# A nanobody against a glycerol uptake antiterminator

An aspartate near the start of the target chain offers a negative charge from the side of a helix, at one edge of a site that spans several helices and loops. The target is the glycerol uptake operon antiterminator regulatory protein from Bacillota, and the binder is a nanobody. None of these binders has been made or assayed, so all structures and binding effects are predictions.

Target sequence: MNQKIIEILDENPIIAGIKDDGGLEKVLHSSCNVVFVLYGNICSISNIVNKIKSAGKYAFVDIDLVEGTSNKEIVVDFMRKNTKADGIISSKASIVRAAREKGFYTVHRFFLIDSMSYRNLPKQYAVSKADIVEILPGCMPKVLGWVQEAIDVPVIASGLVCDKEDVVTALQAGAIAISSTNLDVWDNI

Starting nanobody: QVQLVESGGGLVQAGGSLRLSCAASGSGFRTAILGWYRQAPGKERELVAAIAGGRITKYADSVKGRFTISRDNAKNTVYLQMNSLKPEDTAVYYCNFFRPGIRGSRRDRYRYWGKGTPVTVSS

This is the structural model for those sequences.
Amino acid sequence: MNQKIIEILDENPIIAGIKDDGGLEKVLHSSCNVVFVLYGNICSISNIVNKIKSAGKYAFVDIDLVEGTSNKEIVVDFMRKNTKADGIISSKASIVRAAREKGFYTVHRFFLIDSMSYRNLPKQYAVSKADIVEILPGCMPKVLGWVQEAIDVPVIASGLVCDKEDVVTALQAGAIAISSTNLDVWDNI
Amino acid sequence: QVQLVESGGGLVQAGGSLRLSCAASGSGFRTAILGWYRQAPGKERELVAAIAGGRITKYADSVKGRFTISRDNAKNTVYLQMNSLKPEDTAVYYCNFFRPGIRGSRRDRYRYWGKGTPVTVSS
């Protein structure tokens, strides 16, 4: 699959999470090379992705947050046919698997809110076989350690990343990258 | 294989300054998380400062405002500028080089330590 994404994250491990058009405008002028699109709808998503791609950046779309779509695998076909997205993010294992089968880079998102969600992670990952796992909240080094013992796949930390110290902490705990909507974190060059 | 060589330690009077250097050989310096740790006799090794990328830094509370971590990618060298030194800063200082993985696997993960450079701050 496309190892280029892993290499790009290795060079700049900050992923810009954008939640609106204001964030889109700002990310286009940032040093971030990978963008998580955390908003949009079926009418707008292609244009949002095109702007990111035209700036020479990689676009990953959180398909769960695209308004006007369903929770069905057919949404993956819509994304493949109608956008130039490089990757798909979803919390739903079957969607991630479908995206992988359609040639997307895949991020399987896990909300780690209790002990059951920790225990279910390896089983759900076995279904999706995602290229990357994203965990929320990402500011828990012990949890990052546990996840990496449970699966041998790159882990992205995400959530309410408030400052640069949170980023360093997550990276030192073994995350390959941090997804953040905080502009203060976006420029690290 | 990465090798790390620290220099710049020594004896200094309280209130003085030292600049530690750590030269790294091998690949991956530009994208590594680089750090300085220290260990005083009878104590556990503790983080002093770390840097990811060019501007993403973290400092121990005890050194904030006095110590500055920086890196020079052209020389594959990480620095620790230590100002306003106190006797409590007396320790062996270790350079740390960490990469979480290149090909997306724990097996590509690299963590290396230097041999350390002693710093003694006299009162």
């Amino acid at each position: 699959m496309n190892q280029k994404i892993i290499e790009i994250l290795d060079e700049n491990p900050i992923i810009a999470g954008i939640k609106d058009d204001g964030g889109l405008e700002k990310v286009l002028h940032s040093s971030c090379n990978v963008v998580f699109v955390l908003y949009g709808n079926i009418c707008s998503i292609s244009n949002i992705v095109n702007k990111i791609k035209s700036a020479g950046k990689y676009a990953f779309v959180d398909i769960d947050l695209v308004e006007g779509t369903s929770n069905k695998e057919i949404v993956v076909d819509f994304m493949r046919k109608n956008t130039k997205a490089d990757g798909i993010i979803s919390s739903k294992a079957s969607i991630v698997r479908a995206a992988r089968e359609k040639g997307f880079y895949t991020v399987h998102r896990f909300f780690l809110i209790d002990s059951m969600s920790y225990r279910n992670l390896p089983k759900q990952y076995a279904v999706s076989k995602a290229d990357i796992v994203e965990i929320l909240p990402g500011c828990m080094p012990k949890v990052l350690g546990w996840v990496q013992e449970a699966i041998d796949v790159p882990v992205i930390a995400s959530g309410l990343v408030c400052d640069k110290e949170d980023v360093v902490t997550a990276l030192q705990a073994g995350a390959i990258a941090i997804s953040s909507t905080n502009l203060d974190v976006w420029d690290n060059i | 294989q990465v090798q790390l060589v620290e220099s710049g330690g020594g004896l200094v009077q309280a209130g003085g300054s030292l600049r530690l250097s750590c030269a790294a050989s091998g690949s991956g310096f530009r994208t590594a998380i680089l750090g300085w740790y220290r260990q005083a006799p009878g104590k556990e090794r503790e983080l002093v400062a770390a840097i990811a990328g060019g501007r993403i830094t973290k400092y121990a509370d005890s050194v904030k405002g006095r110590f500055t971590i920086s890196r020079d990618n052209a020389k594959n060298t990480v620095y620790l500028q230590m100002n306003s030194l106190k006797p409590e800063d007396t320790a062996v200082y270790y350079c740390n080089f960490f990469r979480p993985g290149i090909r997306g696997s724990r097996r590509d993960r690299y963590r290396y330590w230097g041999k350390g450079t002693p710093v003694t701050v006299s009162s």

Numbering runs sequentially along each chain, without an antibody scheme. Mutated residues belong to the binder, and their contact partners to the target. Each candidate is built on the reference, the best design so far, and compared with it.

## CDR2 and CDR3 between the target's helices

Problem. Binder Lys58 lies against target Glu165 and Val168 and hydrogen-bonds to Thr169, while binder Ser105 hydrogen-bonds to Asp152. Does p.Lys58Arg/p.Ser105Thr hold the target more tightly?

Solution. Seemingly not; its predicted grip loosens greatly. No reliable binding arrangement emerges. Arginine keeps the charge but has a broader tip that may fit poorly, though either mutation could be responsible.

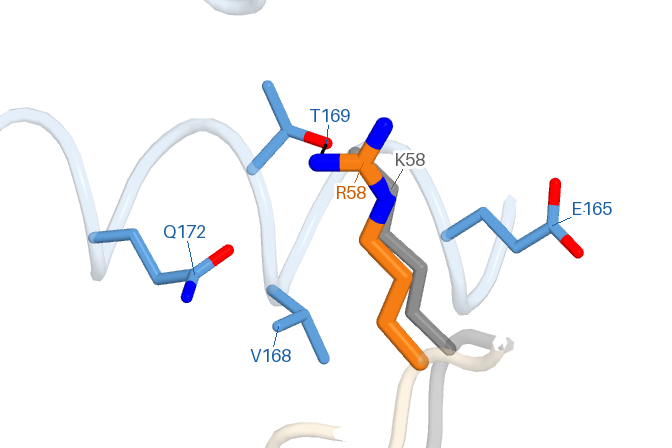
The p.Lys58Arg site near target Glu165, Val168 and Thr169, with the old side chain gray, the new one orange and target residues blue. Dashes in these pictures mark polar contacts in a single prediction; the discussion ignores those that don't recur across predictions.

Problem. Binder Pro100, in CDR3, rests on target Gly174. If p.Pro100Arg were built, would it outbind the reference?

Solution. Most likely, yes, and it becomes the reference. Arg100 forms a salt bridge with target Asp10, hydrogen-bonds to its backbone, and touches Leu171 and Ile176. Arginine probably suits this spot because its long stem can cover hydrophobic surface while its tip reaches the acid.

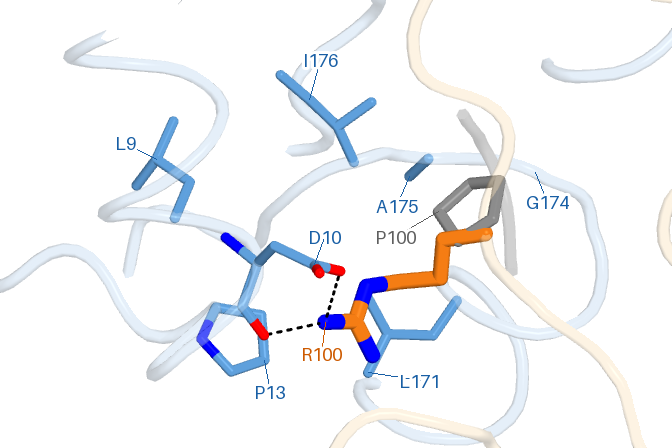
The p.Pro100Arg site among target Asp10, Leu171, Gly174 and Ile176.

Problem. Binder Lys58 still meets Glu165, Val168 and Thr169, and binder Phe98 leans on Gln172. Is p.Lys58Phe/p.Phe98Tyr worse at binding?

Solution. Yes, it is predicted to be much worse, with no dependable placement on the target. Phenylalanine cannot supply lysine's charge or hydrogen bond, a plausible cost, although Tyr98 is not tested separately.

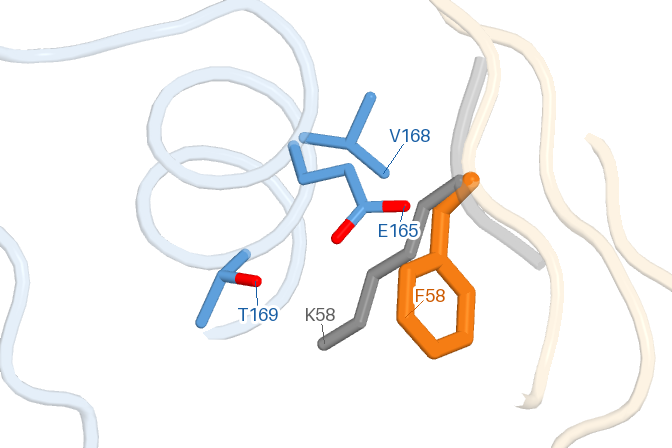
The p.Lys58Phe site, laid onto the earlier pose, beside target Glu165, Val168 and Thr169.

Problem. Binder Arg100 links target Asp10 with Leu171 and Ile176. Should we expect p.Arg100Phe to leave binding intact or change it?

Solution. Expect a large change for the worse. The ring touches only Gly174. This lone mutation suggests that hydrophobic bulk cannot replace arginine's reach and charge.

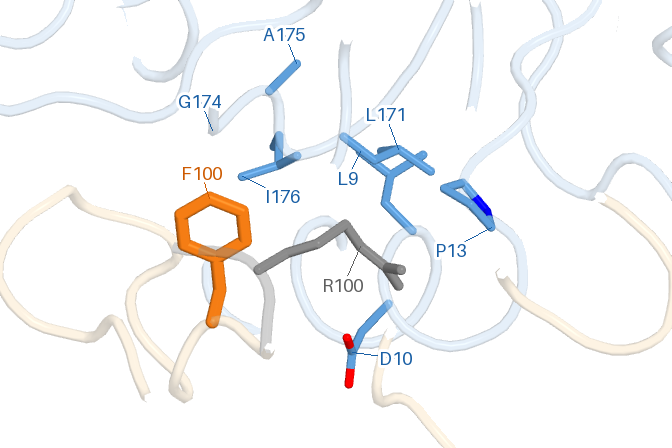
The p.Arg100Phe site near target Asp10, Gly174 and Ile176.

Problem. Alongside Arg100 and its salt bridge, binder Ile102 grazes target Ile6. What happens to binding with p.Arg100Phe/p.Ile102Val?

Solution. It likely falls steeply. Phe100 again meets only Gly174, Val102 has no lasting partner, and binder Arg111 loses its hydrogen bond to the Gln172 backbone. Shortening residue 102 does not rescue the phenylalanine.

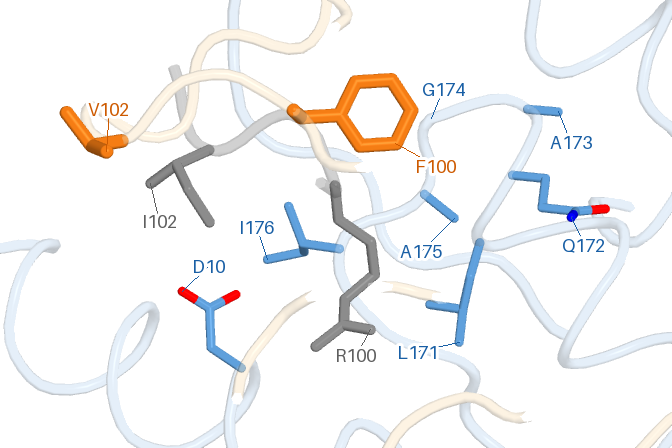
The p.Arg100Phe/p.Ile102Val sites, with target Asp10, Gln172 and Gly174.

Problem. Binder Gly53, in CDR2, has no stable target contact. Does p.Gly53Arg tighten the hold?

Solution. Seemingly not; the predicted grip stays similar, and the reference stands. Arg53 touches Glu11 and hydrogen-bonds to its backbone, but binder Thr31 leaves Glu11, and Arg100 loses Leu171 and its bond to the Asp10 backbone. Gains and losses may cancel.

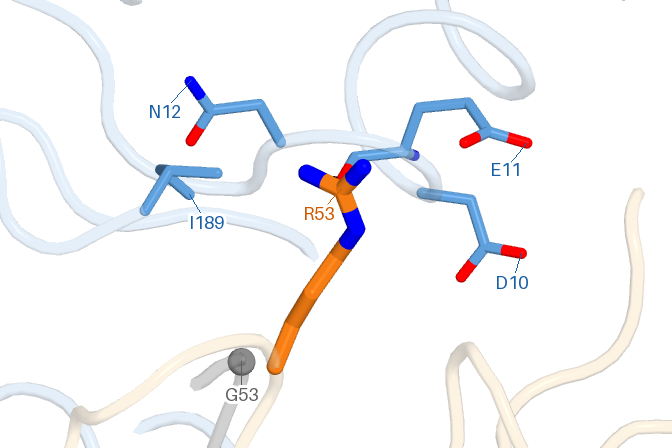
The p.Gly53Arg site beside target Asp10 and Glu11.

Problem. Binder Arg100 pairs with Asp10, whereas binder Arg107 has no consistent partner. Would p.Arg100Ile/p.Arg107Trp beat the reference?

Solution. Probably not; it would fall far short. Ile100 touches Gly174 and Ile176, and Trp107 covers Val153, Pro154 and Ile176. The added hydrophobic contact apparently cannot make up for losing Asp10.

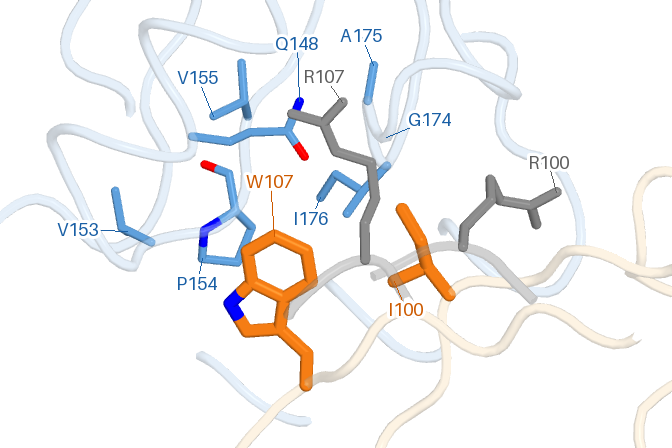
The p.Arg100Ile/p.Arg107Trp sites near target Val153, Pro154, Gly174 and Ile176.

Problem. Binder Ile33 sits on Leu171 and Gln172, Thr57 skims Lys164, Glu165 and Val168, Arg100 holds Asp10, and Arg107 is free. Is p.Ile33Gln/p.Thr57Asn/p.Arg100Trp/p.Arg107Phe a weaker binder?

Solution. Yes, far weaker by prediction, and it docks differently. Trp100 reaches Pro13, Leu171 and Ile189, and Phe107 settles around Val167, Val168 and Asn188. Gln33 only brushes Asp10, and Asn57 loses contact. The rings may favor another orientation, but no single mutation can be blamed.

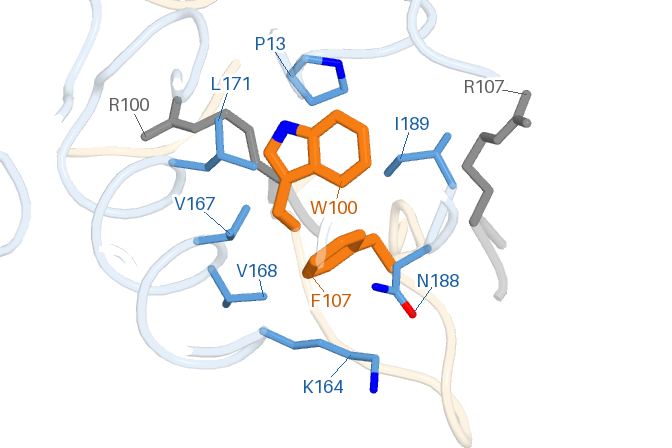
The p.Arg100Trp/p.Arg107Phe sites, with the old binder laid onto the new pose, near target Pro13, Val167, Leu171 and Asn188.

## Around target Leu171 and the Asp152 loop

Problem. Binder Ala52 just reaches Leu171, and binder Ser105 now only grazes Asp152. Should we expect p.Ala52Val/p.Ser105Thr to preserve binding or change it?

Solution. Expect a change for the better; both mutations enter the reference. Val52 nestles against Val168 and Leu171, and Thr105 against Asp152, Val153 and Pro154. Each slightly larger side chain plausibly fills a gap, though the credit cannot be divided. Thr105's presence here also turns suspicion toward Arg58 in the first candidate.

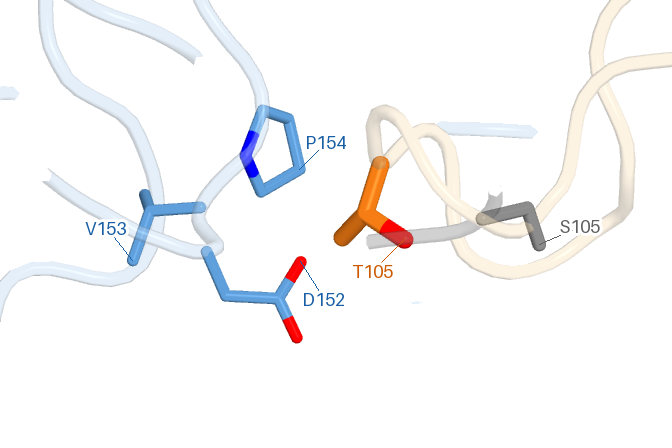
The p.Ser105Thr site, with the old binder laid onto the new pose, beside target Asp152, Val153 and Pro154.

Problem. Binder Val52 contacts Val168 and Leu171, Gly54 makes a backbone hydrogen bond with Asn188, Arg100 meets Asp10 and Ile176, and Gly101 skims Ile6. What happens to binding with p.Val52Leu/p.Gly54Val/p.Arg100Lys/p.Gly101Tyr?

Solution. It likely drops sharply, and the binder shifts. Leu52 keeps the same partners, Val54 moves to Glu11, and Tyr101 reaches the Asp152 loop. Lys100 retains the salt bridge but loses Ile176, so that bridge alone seems insufficient. Replacing the glycines may also strain the binder's loops.

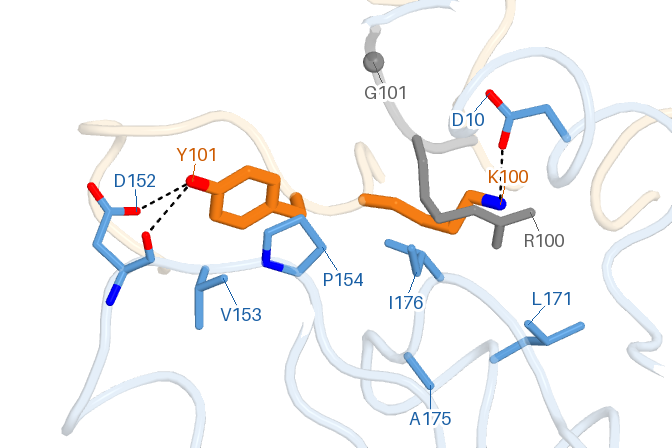
The p.Arg100Lys/p.Gly101Tyr sites near target Asp10, Asp152, Pro154 and Ile176.

Problem. Binder Phe98 lightly touches Leu171, and Arg100 spans Asp10 and Ile176. Does p.Phe98Tyr/p.Arg100Tyr grip more firmly?

Solution. Seemingly not; the modelled grip loosens. Tyr100 lies along Gly174, Ala175 and Ile176 and hydrogen-bonds to the backbone there, while Tyr98 stays marginal. The salt bridges from position 100 to Asp10 and from binder Arg30 to Glu11 both vanish, which may explain the decline.

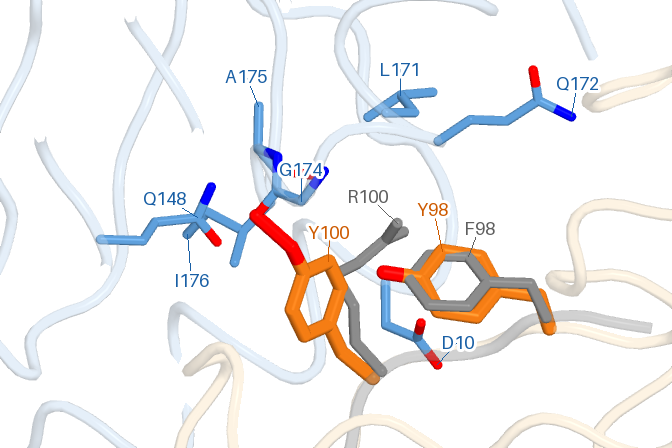
The p.Arg100Tyr/p.Phe98Tyr sites near target Asp10, Leu171, Gly174 and Ile176.

Problem. Binder Ile33 covers Leu171 and Gln172, while binder Arg109 hydrogen-bonds to Gln148 and the Gly174 backbone. If built, would p.Ile33Asn/p.Arg109Lys outperform the reference?

Solution. Probably not; it would trail by a wide margin. The binder shifts, Asn33 hydrogen-bonds to the Leu171 backbone, and Lys109 finds no steady partner. Lost hydrophobic cover and lysine's more limited hydrogen bonding could both contribute.

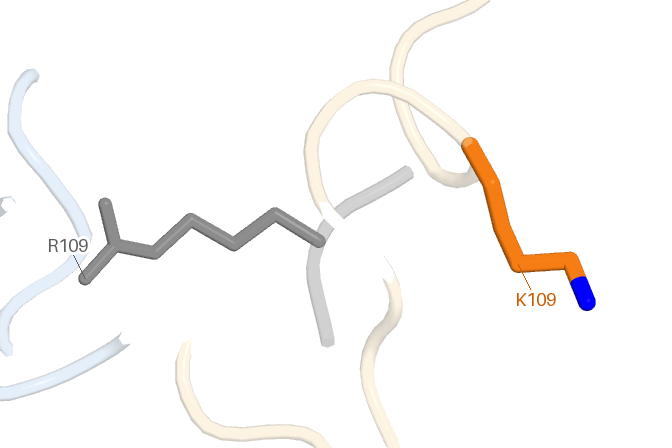
The p.Arg109Lys site, with the old binder laid onto the new pose and no target residue near enough to draw.

Problem. Binder Ile33 rests on Leu171 and Gln172, Arg100 on Asp10 and Ile176, and Ile102 on Gln3 and Glu7, while Arg103 brushes Ile6 and Pro154. Does p.Ile33Phe/p.Arg100Val/p.Ile102Leu/p.Arg103Met bind less well?

Solution. Yes, much less well in the prediction, which yields no trustworthy complex. Removing positive charges near an acidic surface is one possible cause, and crowding by Phe33 is another.

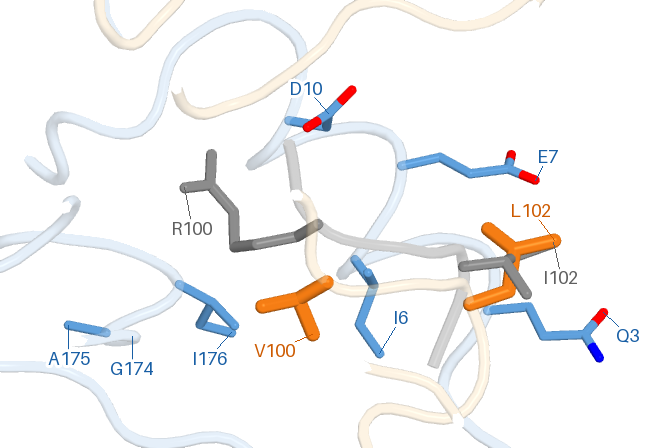
The p.Arg100Val/p.Ile102Leu sites near target Gln3, Glu7, Asp10 and Ile176.

## The Asn188 and Glu11 edges

Problem. Binder Ile33 contacts Leu171 and Gln172, and Ile56 fits against Lys164, Val167 and Asn188. Binder Arg55 skims Lys164 and the target's tail, and Tyr59 skims Glu165. Should we expect p.Ile33Arg/p.Arg55Lys/p.Ile56Ser/p.Tyr59Asp to leave binding intact?

Solution. Expect a severe loss, with no convincing docking. Both isoleucines give way to polar residues, which may strip away useful packing, and Asp59 could repel Glu165.

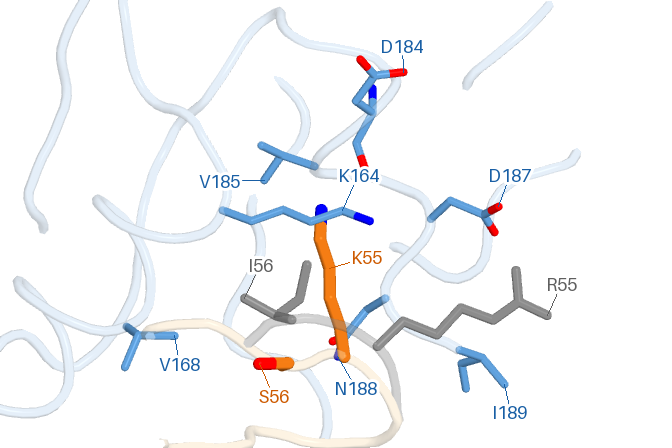
The p.Ile56Ser/p.Arg55Lys sites, laid onto the earlier pose, near target Lys164, Asp187 and Asn188.

Problem. Binder Arg30 pairs with Glu11, Ile56 contacts Lys164, Val167 and Asn188, Gly104 grazes Ile6, Pro154 and Ile176, and Thr105 lies on the Asp152 loop. What happens to binding with p.Arg30Leu/p.Ile56Asn/p.Gly104Ser/p.Thr105Val?

Solution. It likely goes down. Asn56 keeps its neighbors and hydrogen-bonds to Asn188, but Leu30 disengages, Ser104 only skims Ile176, and Val105 leaves the loop to brush Gln148. The lost salt bridge and loop packing probably outweigh the new bond.

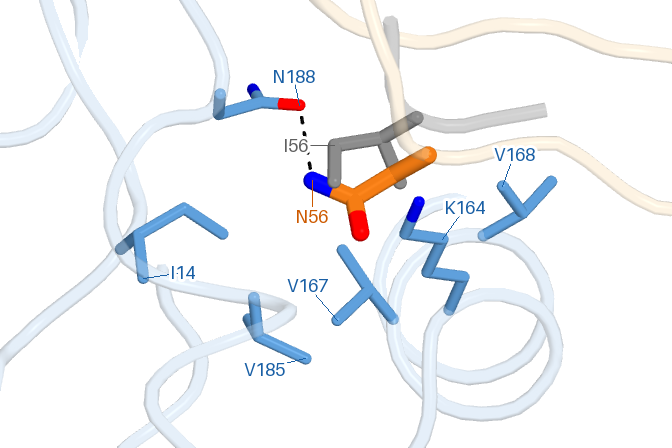
The p.Ile56Asn site among target Lys164, Val167 and Asn188.

Problem. Binder Thr31 hydrogen-bonds to Asp10 and touches Glu11, and binder Arg106 leans on Gln148. Does p.Thr31Asn/p.Arg106Asn hold on more tightly?

Solution. Seemingly not; predicted binding is about level, so the reference stays. Asn31 preserves the bond to Asp10, while Asn106 loses contact. Binder Arg30 releases Glu11, perhaps offset by a new hydrogen bond from Arg100 to the Ile176 backbone.

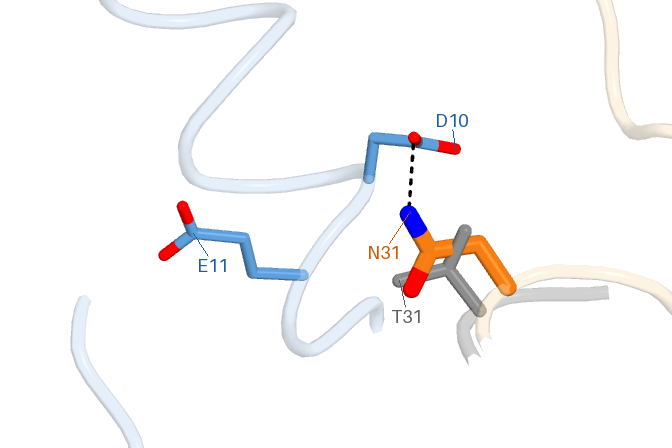
The p.Thr31Asn site beside target Asp10 and Glu11.

Problem. Binder Thr31 bonds to Asp10, Ile33 covers Leu171 and Gln172, Arg55 skims the tail, and Ile56 meets Lys164, Val167 and Asn188. Would p.Thr31Asn/p.Ile33Gln/p.Arg55Tyr/p.Ile56Val beat the reference?

Solution. Probably not; it would fall well behind, with no credible binding mode. Asn31 is tolerated in the previous candidate, so the other mutations are likelier causes, including another loss of Ile33.

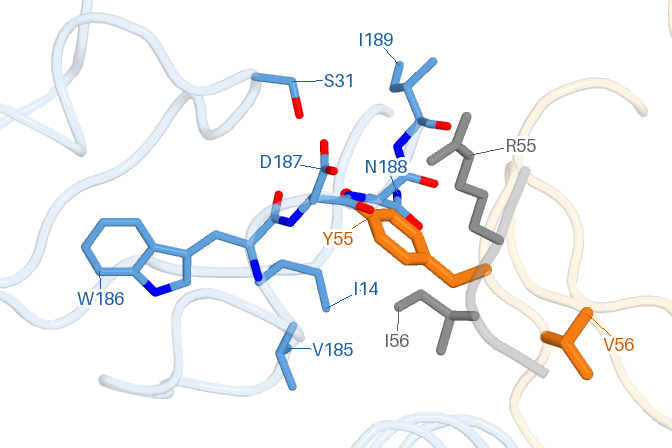
The p.Arg55Tyr/p.Ile56Val sites, laid onto the earlier pose, near target Ile14, Asp187, Asn188 and Ile189.

Problem. Binder Arg55 grazes Lys164 and the tail, Phe98 grazes Leu171, Ile102 rests on Gln3 and Glu7, and Tyr110 has no steady partner. Is p.Arg55Ser/p.Phe98Leu/p.Ile102Pro/p.Tyr110Glu worse at binding?

Solution. No, it is predicted to be better and becomes the reference. Ser55 makes a backbone-to-backbone hydrogen bond with Asn188. Leu98 only brushes Gln172, Pro102 brushes Ile6, and Glu110 stays free. Elsewhere, binder Arg107 gains a bond to the Gln148 backbone, while Arg109 loses its bond to Gln148. These contacts do not clearly explain the gain; proline may help shape CDR3, but no mutation is isolated.

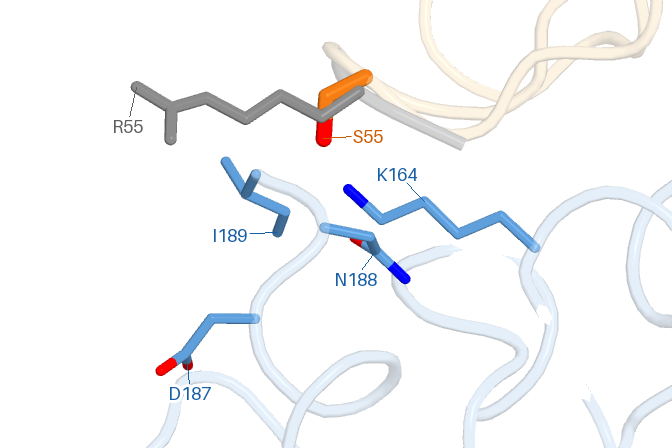
The p.Arg55Ser site near target Lys164, Asp187, Asn188 and Ile189.

## The whole interface

The best design overall is this last reference, p.Ala52Val/p.Arg55Ser/p.Phe98Leu/p.Pro100Arg/p.Ile102Pro/p.Ser105Thr/p.Tyr110Glu. It is predicted to bind far better than the start, with a confidently modelled interface.

Final nanobody: QVQLVESGGGLVQAGGSLRLSCAASGSGFRTAILGWYRQAPGKERELVAAIVGGSITKYADSVKGRFTISRDNAKNTVYLQMNSLKPEDTAVYYCNFLRRGPRGTRRDRERYWGKGTPVTVSS

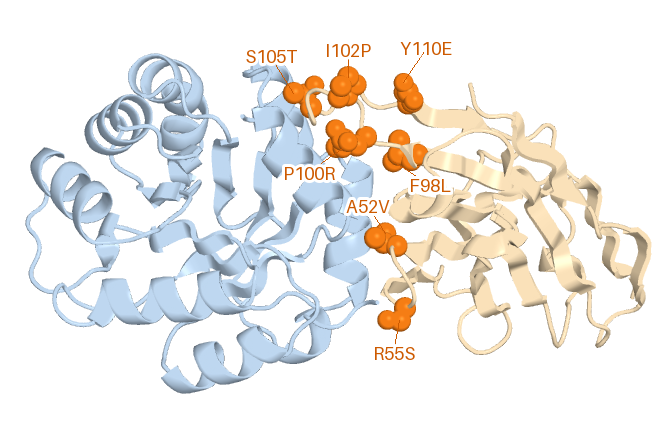
The final complex, with the target pale blue, the binder pale orange and side chains that differ from the start as orange spheres.

The predictions favor positive charge facing the target's acids. The clearest case is binder Arg100 at Asp10, the only mutation that improves the design on its own. Binder Arg30 pairs with Glu11, Lys64 with Glu165, and Arg103 and Arg107 with Asp152, while Lys58 lies across Glu165 and Val168 to reach Thr169.

Between these charges, the predictions favor compact hydrophobic side chains: binder Ile33 and Val52 on Leu171, and Ile56 by Val167. Small polar residues suit the edges, with binder Thr31 or Asn31 bonding to Asp10, Thr105 against the Asp152 loop, and Ser55 meeting Asn188 through its backbone.

They argue against trading Arg100 for hydrophobic bulk. Every candidate that replaces Ile33, Ile56 or Lys58 also fares worse, although always alongside other mutations, so those positions are best kept while their individual roles remain uncertain.